Student: Which surface of the target does this nanobody cover? The target is a lysozyme inhibitor from Rhodobacterales.

Target: MKYALTLLTLAGTPAVAQTLDLACTGTAPDWSLTLNGETVEFDYRRTSDLTLMLDTPAVGEAAPRALTLIGRGDSAILILEKTDACRFGTDAGGYDAMVLTQRGETPVLLTGCCLS

Starting binder: QVQLQESGGGLVQAGGSLRLSCAASGYTFGIKLTGWYRQAPGKEREFVAAITHKDFPVYADSVKGRFTISRDNAKNTVYLQMNSLKPEDTAVYYCAAKSSLRTDDYYWGQGTQVTVSS

Predicted starting complex, target first:
């Protein structure tokens, strides 16, 4: 019996680009963050340009999820969970937002809201 | 402490266009989001569109592709360009603003009537 090795070549399938556009804010302290495609502008004490590198869902859950944001000498993790507590309108919900970052000597965890 | 003044409402034929304006005055530095609600007779007030202080727009599904929200930061004014108007867009349009997305502390304008005739 001859063994036939079938080489299955996968034609390159286009990657399904998931885009999530967000505008986030918090107060006390003031901070803001925008996500457009993979481009991030993060403003806390200074403005930083970051790139969305990873989108990591919670293990075994639909939410929350963590967005890993990386820039030149700078980084943040944005954690999102859908909520009715962050809103403009009855049908347009938003996200609770947490941002873990370091903008000085001590890491900080910022809280706020995002709209998509 | 914040006052919102709408303008630009009126009567228009179906398929026509209107541009609404919302001028903000008073203590505007803390406003994070400004937008539009509408209320037709006998219906609940419904969300139309909003824009953040970082120029991020959000739209209700019923108006996507027809309405465009924008801001002029120098004039503290938000605009709603309404194209391809339908009779079901007939409502009083209210400008609304928030200083925090987490609370229900809206500032409201007085409303402007939009009437779309068939």
């Amino acid at each position: 019996m001859k063994y036939a090795l079938t080489l299955l070549t996968l034609a390159g399938t286009p990657a399904v680009a998931q885009t999530l556009d967000l505008a986030c804010t918090g107060t006390a302290p003031d901070w803001s963050l925008t996500l457009n495609g993979e481009t991030v502008e993060f403003d806390y004490r200074r403005t930083s340009d970051l790139t969305l590198m990873l989108d990591t869902p919670a293990v075994g859950e639909a939410a929350p999820r963590a967005l890993t944001l990386i820039g030149r000498g700078d980084s943040a993790i944005l954690i999102l969970e859908k909520t009715d507590a962050c809103r403009f309108g009855t049908d347009a919900g938003g996200y609770d937002a947490m941002v873990l970052t370091q903008r000085g000597e001590t890491p900080v965890l910022l809280t706020g809201c995002c709209l998509s | 402490q914040v006052q919102l003044q709408e303008s630009g409402g009126g009567l228009v034929q179906a398929g026509g266009s209107l541009r609404l304006s919302c001028a903000a005055s008073g203590y505007t530095f803390g406003i994070k989001l400004t937008g539009w609600y509408r209320q037709a007779p006998g219906k609940e007030r419904e969300f139309v569109a909003a824009i953040t202080h970082k120029d991020f727009p959000v739209y209700a599904d019923s108006v996507k592709g027809r309405f465009t929200i924008s801001r002029d930061n120098a004039k503290n004014t938000v605009y709603l360009q309404m194209n391809s108007l339908k009779p079901e867009d007939t409502a009083v349009y209210y400008c609304a603003a928030k200083s925090s997305l987490r609370t229900d502390d809206y500032y409201w304008g007085q409303g402007t009537q939009v009437t779309v005739s068939s």

Tutor: It covers several strands, including the stretch around A23 and the one bearing C113 and L115, plus the loop containing R87 and F88. Numbering is sequential along each chain. Every structure and verdict here comes from computation, with no affinity measured.

Student: What happens to binding when the binder carries F to Y at position 56, in CDR2?

Tutor: It probably deteriorates. F56 lies against the target's D21, L22, A23 and S116. Tyrosine adds only a hydroxyl, yet this candidate has no reliable docking arrangement, so the cause is unclear.

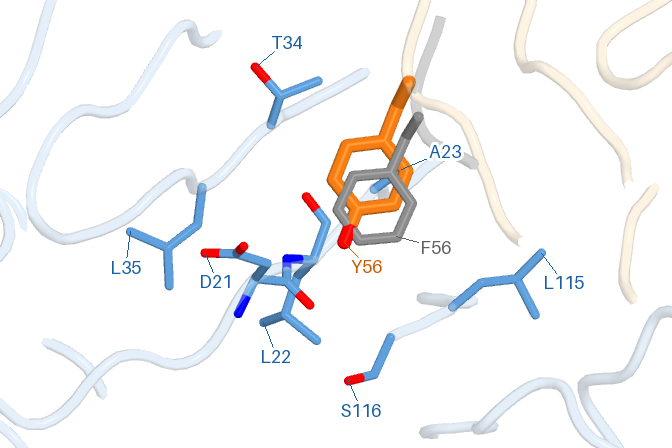
F to Y at binder position 56 near the target's D21, L22 and A23, with the old side chain gray, the new one orange and target residues blue. In every panel, a dashed line is a polar contact in that particular model; only those that persist from model to model count as bonds in the text.

Student: Suppose T to M were introduced at position 52, also in CDR2?

Tutor: Binding would likely improve. Threonine only grazes the target's A23, whereas the longer, flexible methionine rests against A23 and L115, plausibly filling a hydrophobic gap. The binder's H53 also gains contact with the target's C24 and S32, hydrogen-bonding to the C24 backbone. This candidate becomes the incumbent.

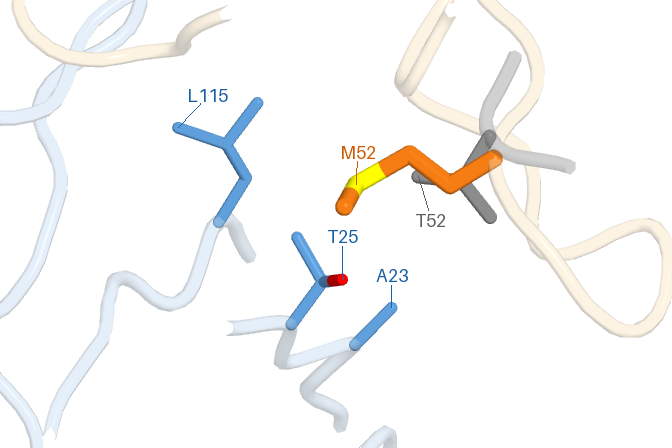
T to M at position 52, with the target's A23, T25 and L115.

Student: Would K to E at position 54, in the same loop, make binding worse or better?

Tutor: Worse, by prediction. K54 forms salt bridges with the target's E41 and D43. Glutamate hydrogen-bonds to the target's S32 instead, and the binder's H53 loses its new contacts. A negative charge presumably suits this acidic patch poorly.

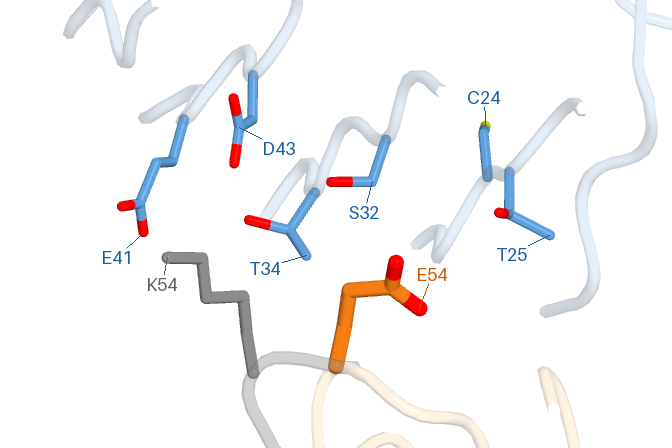
K to E at position 54, with the target's S32, E41 and D43.

Student: What affinity change is expected for K to T at position 98, in CDR3?

Tutor: A large predicted increase. Lysine touches the target's F88 and hydrogen-bonds to the R87 backbone. Threonine keeps only the F88 contact, so the contacts don't explain the gain, though a compact side chain may fit better beside that ring. The incumbent now carries M52 and T98.

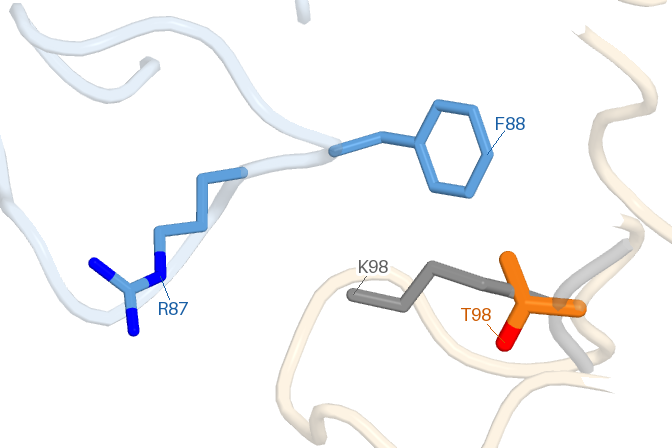
K to T at position 98, with the target's R87 and F88.

Student: What happens with F to P at position 56?

Tutor: Binding probably deteriorates sharply. Phenylalanine covers the target's D21, L22 and A23, while the proline candidate cannot be placed with confidence. Proline removes the aromatic ring and constrains the backbone, and either could matter.

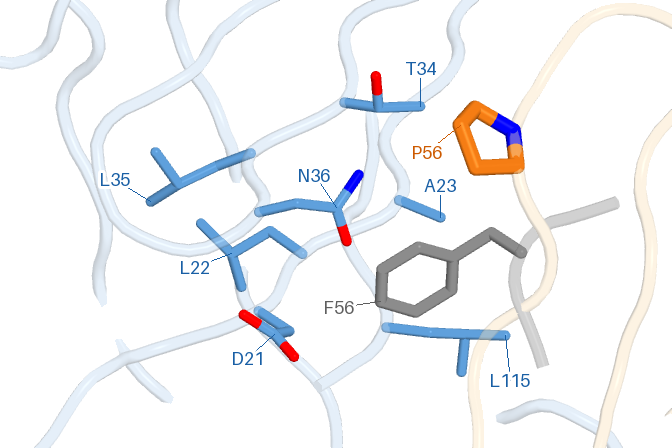
F to P at position 56, with the target's D21, L22 and A23.

Student: Suppose CDR3 had L to R at position 101?

Tutor: Binding would probably weaken greatly. L101 nestles against the target's C113 and L115 and shares a backbone hydrogen bond with R87. Arginine touches F88 and C113 but loses L115 and that bond, while the binder's Y37 and F47 come away from F88. A long, charged side chain seems ill suited to this hydrophobic spot.

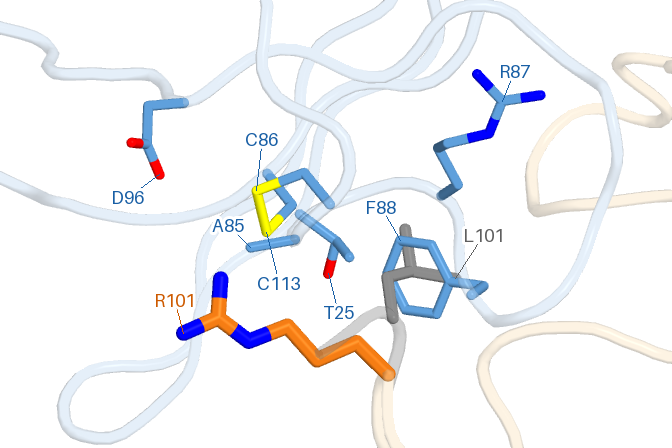
L to R at position 101, with the target's R87, F88 and C113.

Student: Next door, would R to V at position 102 be worse or better?

Tutor: Much worse, the prediction says. R102 lies along the target's C86 and C113, forms a salt bridge with D96 and hydrogen-bonds to the G112 backbone. Valine, short and nonpolar, can make neither polar link and only brushes A85 and C113.

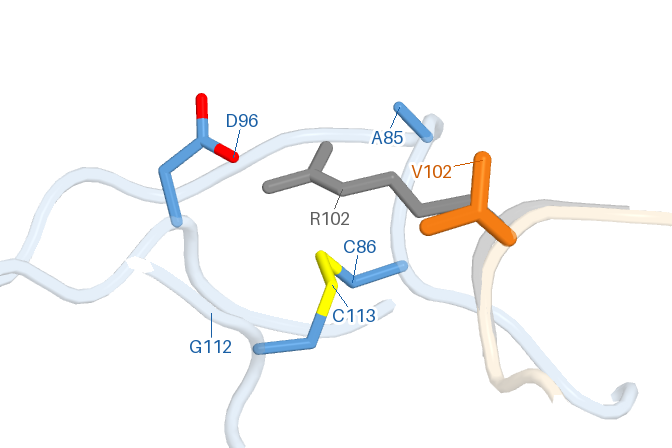
R to V at position 102, with the target's D96, G112 and C113.

Student: What change is expected for K to Y at position 54?

Tutor: A large decrease in predicted affinity. Lysine contacts the target's T34 and pairs with E41 and D43. The tyrosine candidate yields no trustworthy pose, so I can only infer that the positive charge is missed.

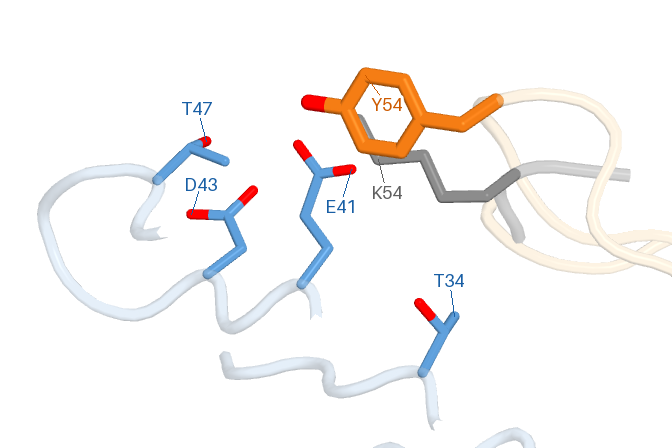
K to Y at position 54, with the target's T34, E41 and D43.

Student: What happens with R to K at position 102?

Tutor: Binding probably deteriorates. Lysine keeps the target's C86 and C113 contacts and the D96 salt bridge, but loses the hydrogen bond to G112. That suggests arginine's broad guanidinium group offers more than charge alone.

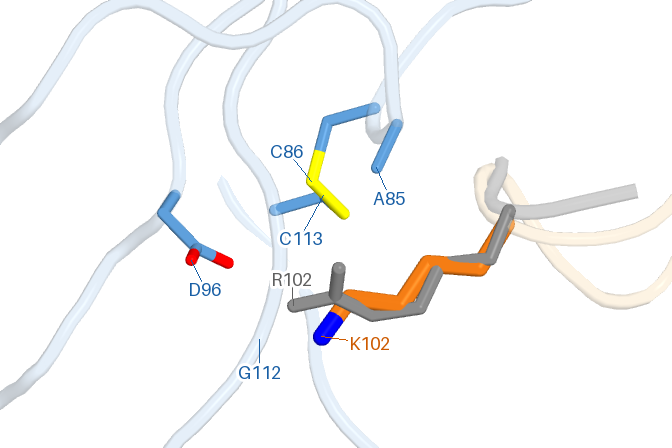
R to K at position 102, with the target's C86, D96, G112 and C113.

Student: Suppose it were R to D at position 102?

Tutor: Binding would probably weaken. Aspartate loses the links to the target's D96 and G112 and only skims A85, C86 and C113. Despite reversing the charge, it costs less than valine does, which the contacts don't clearly explain.

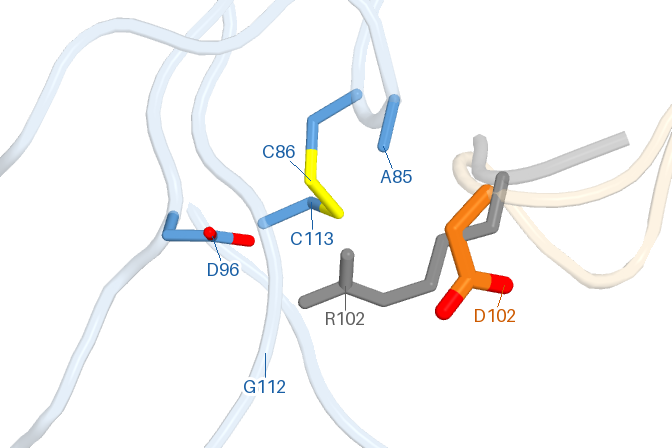
R to D at position 102, with the target's A85, C86, D96 and C113.

Student: Would M to Y at position 52 be worse or better?

Tutor: Far worse, as modelled. Methionine spans the target's A23 and L115. Tyrosine touches A23 and C24 but gives up L115, and the binder's K54 loses the target's T34. A rigid ring may be unable to settle where the flexible chain does.

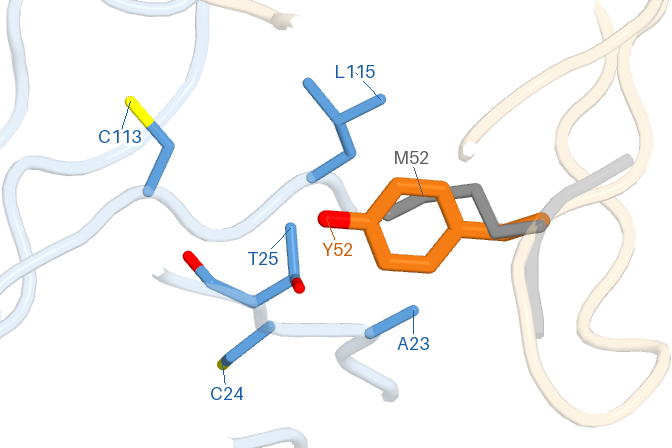
M to Y at position 52, with the target's A23, C24 and L115.

Student: What change is expected for L to A at position 33, in CDR1?

Tutor: An increase in predicted affinity. Both leucine and alanine touch the target's F88, so the contacts offer no explanation. Perhaps the smaller side chain leaves that ring more room. A33 joins M52 and T98 in the incumbent.

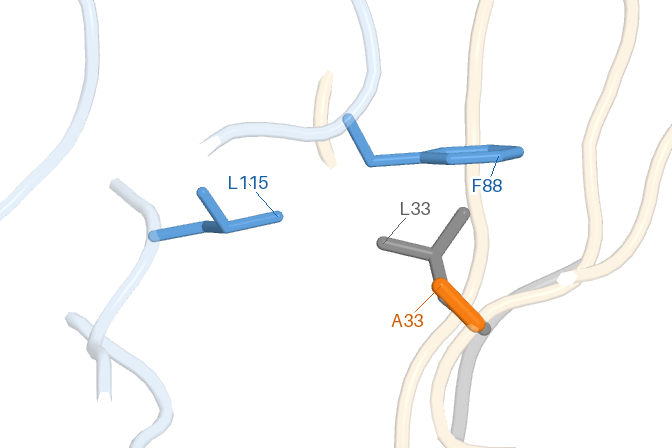
L to A at binder position 33, with the target's F88 and L115.

Student: What happens when this incumbent carries K to Y at position 54?

Tutor: Binding probably deteriorates badly here too. Lysine touches the target's T34 and forms a salt bridge with E41. Tyrosine merely leans on E41, and the binder sits differently on the target. Like glutamate, it suggests that this site favors a positive charge.

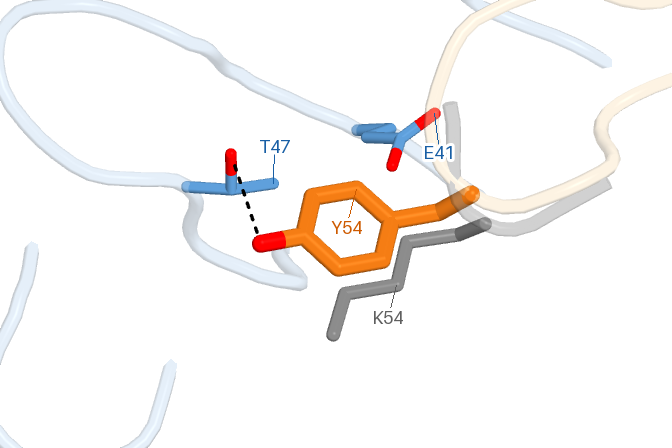
K to Y at position 54, with the target's E41 and T47 and the old binder overlaid on the new pose.

Student: Suppose T to Y were introduced at position 98?

Tutor: Binding would probably weaken a great deal. Tyrosine contacts the target's F88 as threonine does, but the binder's Y106 loses its own contact with that ring. Since lysine also does worse than threonine, space here appears limited.

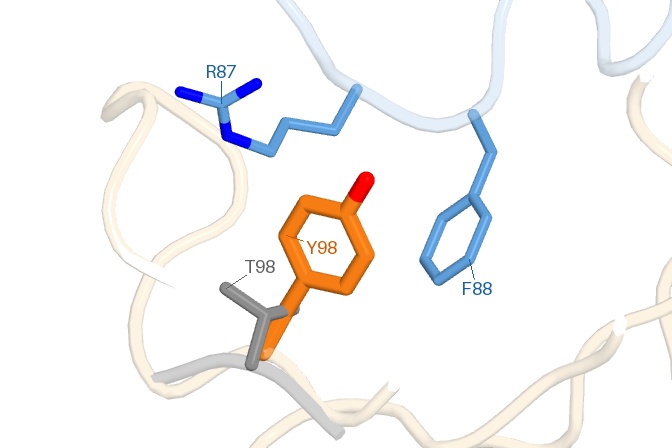
T to Y at position 98, with the target's R87 and F88.

Student: Would G to S at position 35, in CDR1, be worse or better?

Tutor: Much worse, by prediction. Glycine hardly reaches the target's F88, and serine presses against it. The binder's L101 gains contact with the ring while framework residue F47 loses it. Even a small polar side chain may intrude on the room F88 needs.

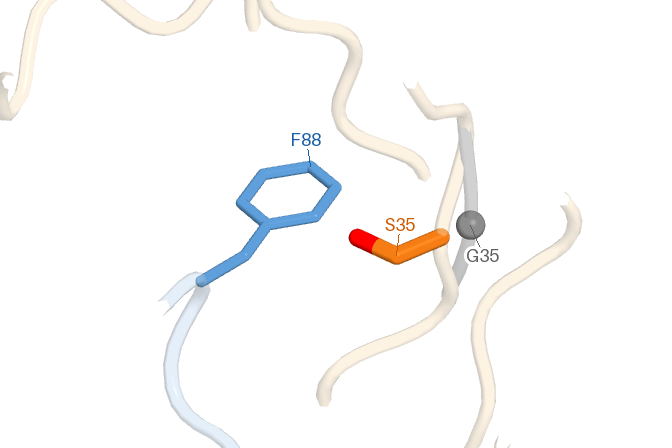
G to S at position 35, with the target's F88.

Student: What change is expected for L to V at position 101?

Tutor: A large decrease in computed affinity. Valine keeps the backbone bond to the target's R87 and the C113 and L115 contacts, and even adds a contact and a backbone bond with F88. Those contacts don't account for the loss. Leucine's particular shape may matter as well as its hydrophobicity.

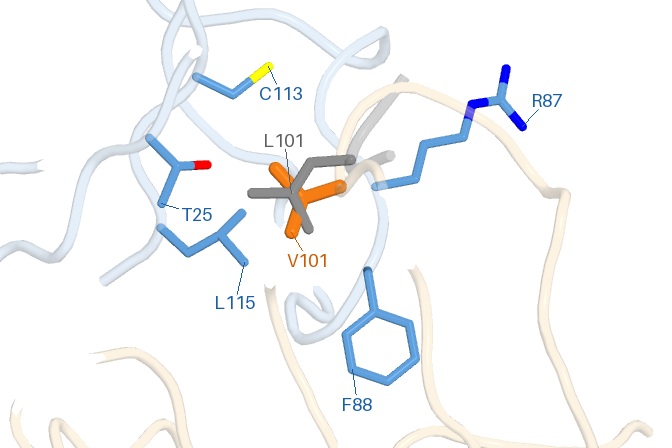
L to V at position 101, with the target's R87, F88, C113 and L115.

Student: What happens with R to Q at position 102?

Tutor: Binding probably deteriorates. Glutamine still lies against the target's C113, but lacks the D96 salt bridge and the G112 hydrogen bond. A neutral amide apparently cannot stand in for arginine's charged tip.

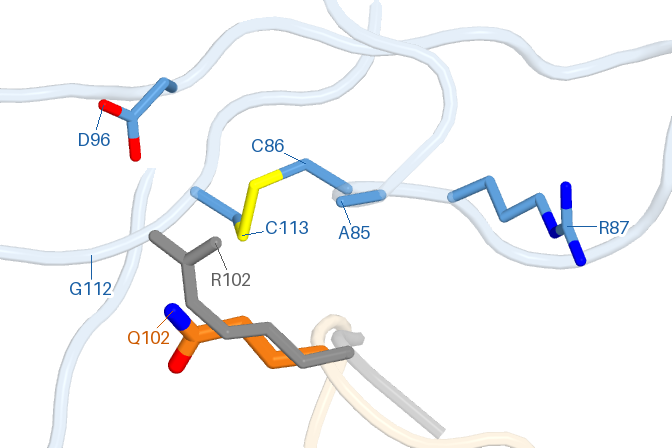
R to Q at position 102, with the target's D96, G112 and C113.

Student: Suppose CDR2 had H to F at position 53?

Tutor: Binding would probably weaken markedly. Histidine touches the target's A23, C24 and S32 and hydrogen-bonds to the target backbone at C24 and L33. Phenylalanine spreads further, onto T25 and T34, but has no ring nitrogens to make those bonds. The extra contact seems poor compensation.

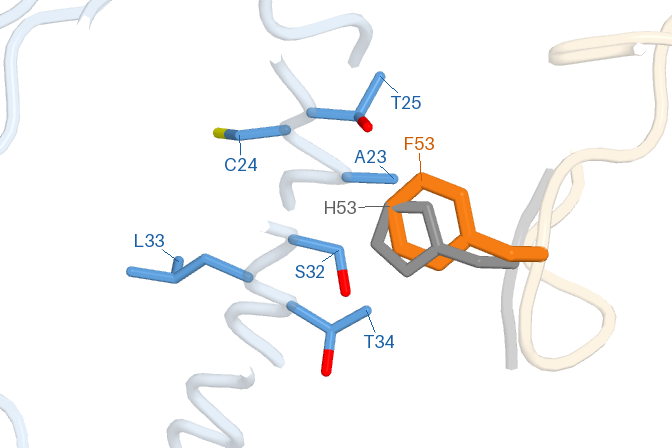
H to F at position 53, with the target's C24, S32, L33 and T34.

Student: Would R to I at position 102 be worse or better?

Tutor: Far worse, as predicted. Isoleucine loses the links to the target's D96 and G112 and scarcely meets C113. The binder shifts, and its F47 leaves the target's F88. As with valine, a branched, nonpolar side chain seems especially unsuitable here.

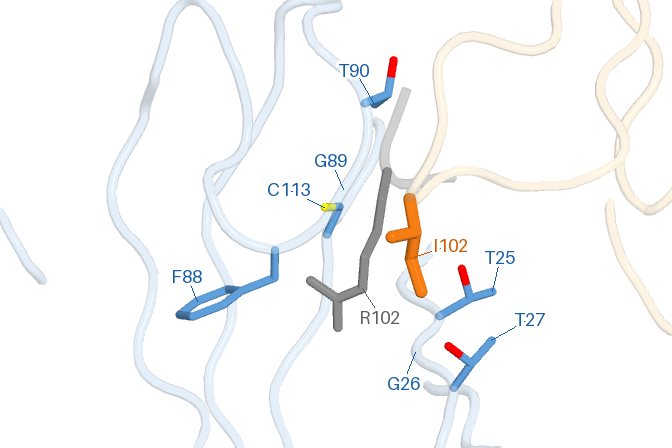
R to I at position 102, with the target's F88 and C113 and the old binder overlaid on the new pose.

Student: Which design comes out best overall?

Tutor: The one with T to M at position 52, K to T at position 98 and L to A at position 33. Its interface is modelled with confidence, and it is predicted to bind far better than the starting design.

Final binder: QVQLQESGGGLVQAGGSLRLSCAASGYTFGIKATGWYRQAPGKEREFVAAIMHKDFPVYADSVKGRFTISRDNAKNTVYLQMNSLKPEDTAVYYCAATSSLRTDDYYWGQGTQVTVSS

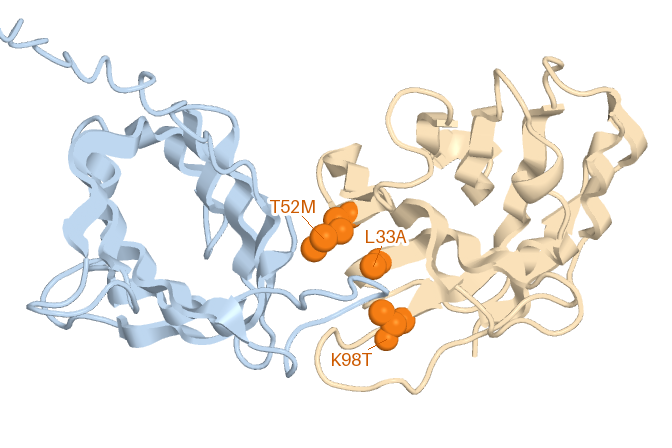
The final complex, with the target pale blue, the binder pale orange and the side chains that differ from the start as orange spheres.

Student: So what does this target want from a binder?

Tutor: The predictions favor room around the target's F88: small side chains at binder positions 33 and 98 and glycine at 35, with the aromatic Y37, F47 and Y106 resting against the ring.

In CDR2, they favor flexible methionine at 52 for the target's A23 and L115, histidine at 53 for backbone hydrogen bonds, positive lysine at 54 for E41, and phenylalanine at 56 over D21 to A23. In CDR3, they favor leucine at 101 against the target's C113 and L115, and arginine at 102 to reach both D96 and G112. The binder's D104 also pairs with the target's R87, though no substitution tests it.

They disfavor added bulk beside F88, tyrosine at 52 or 56, proline at 56, arginine or valine at 101, and giving up the polar links at 53, 54 or 102. Above all at 102, avoid branched, nonpolar side chains.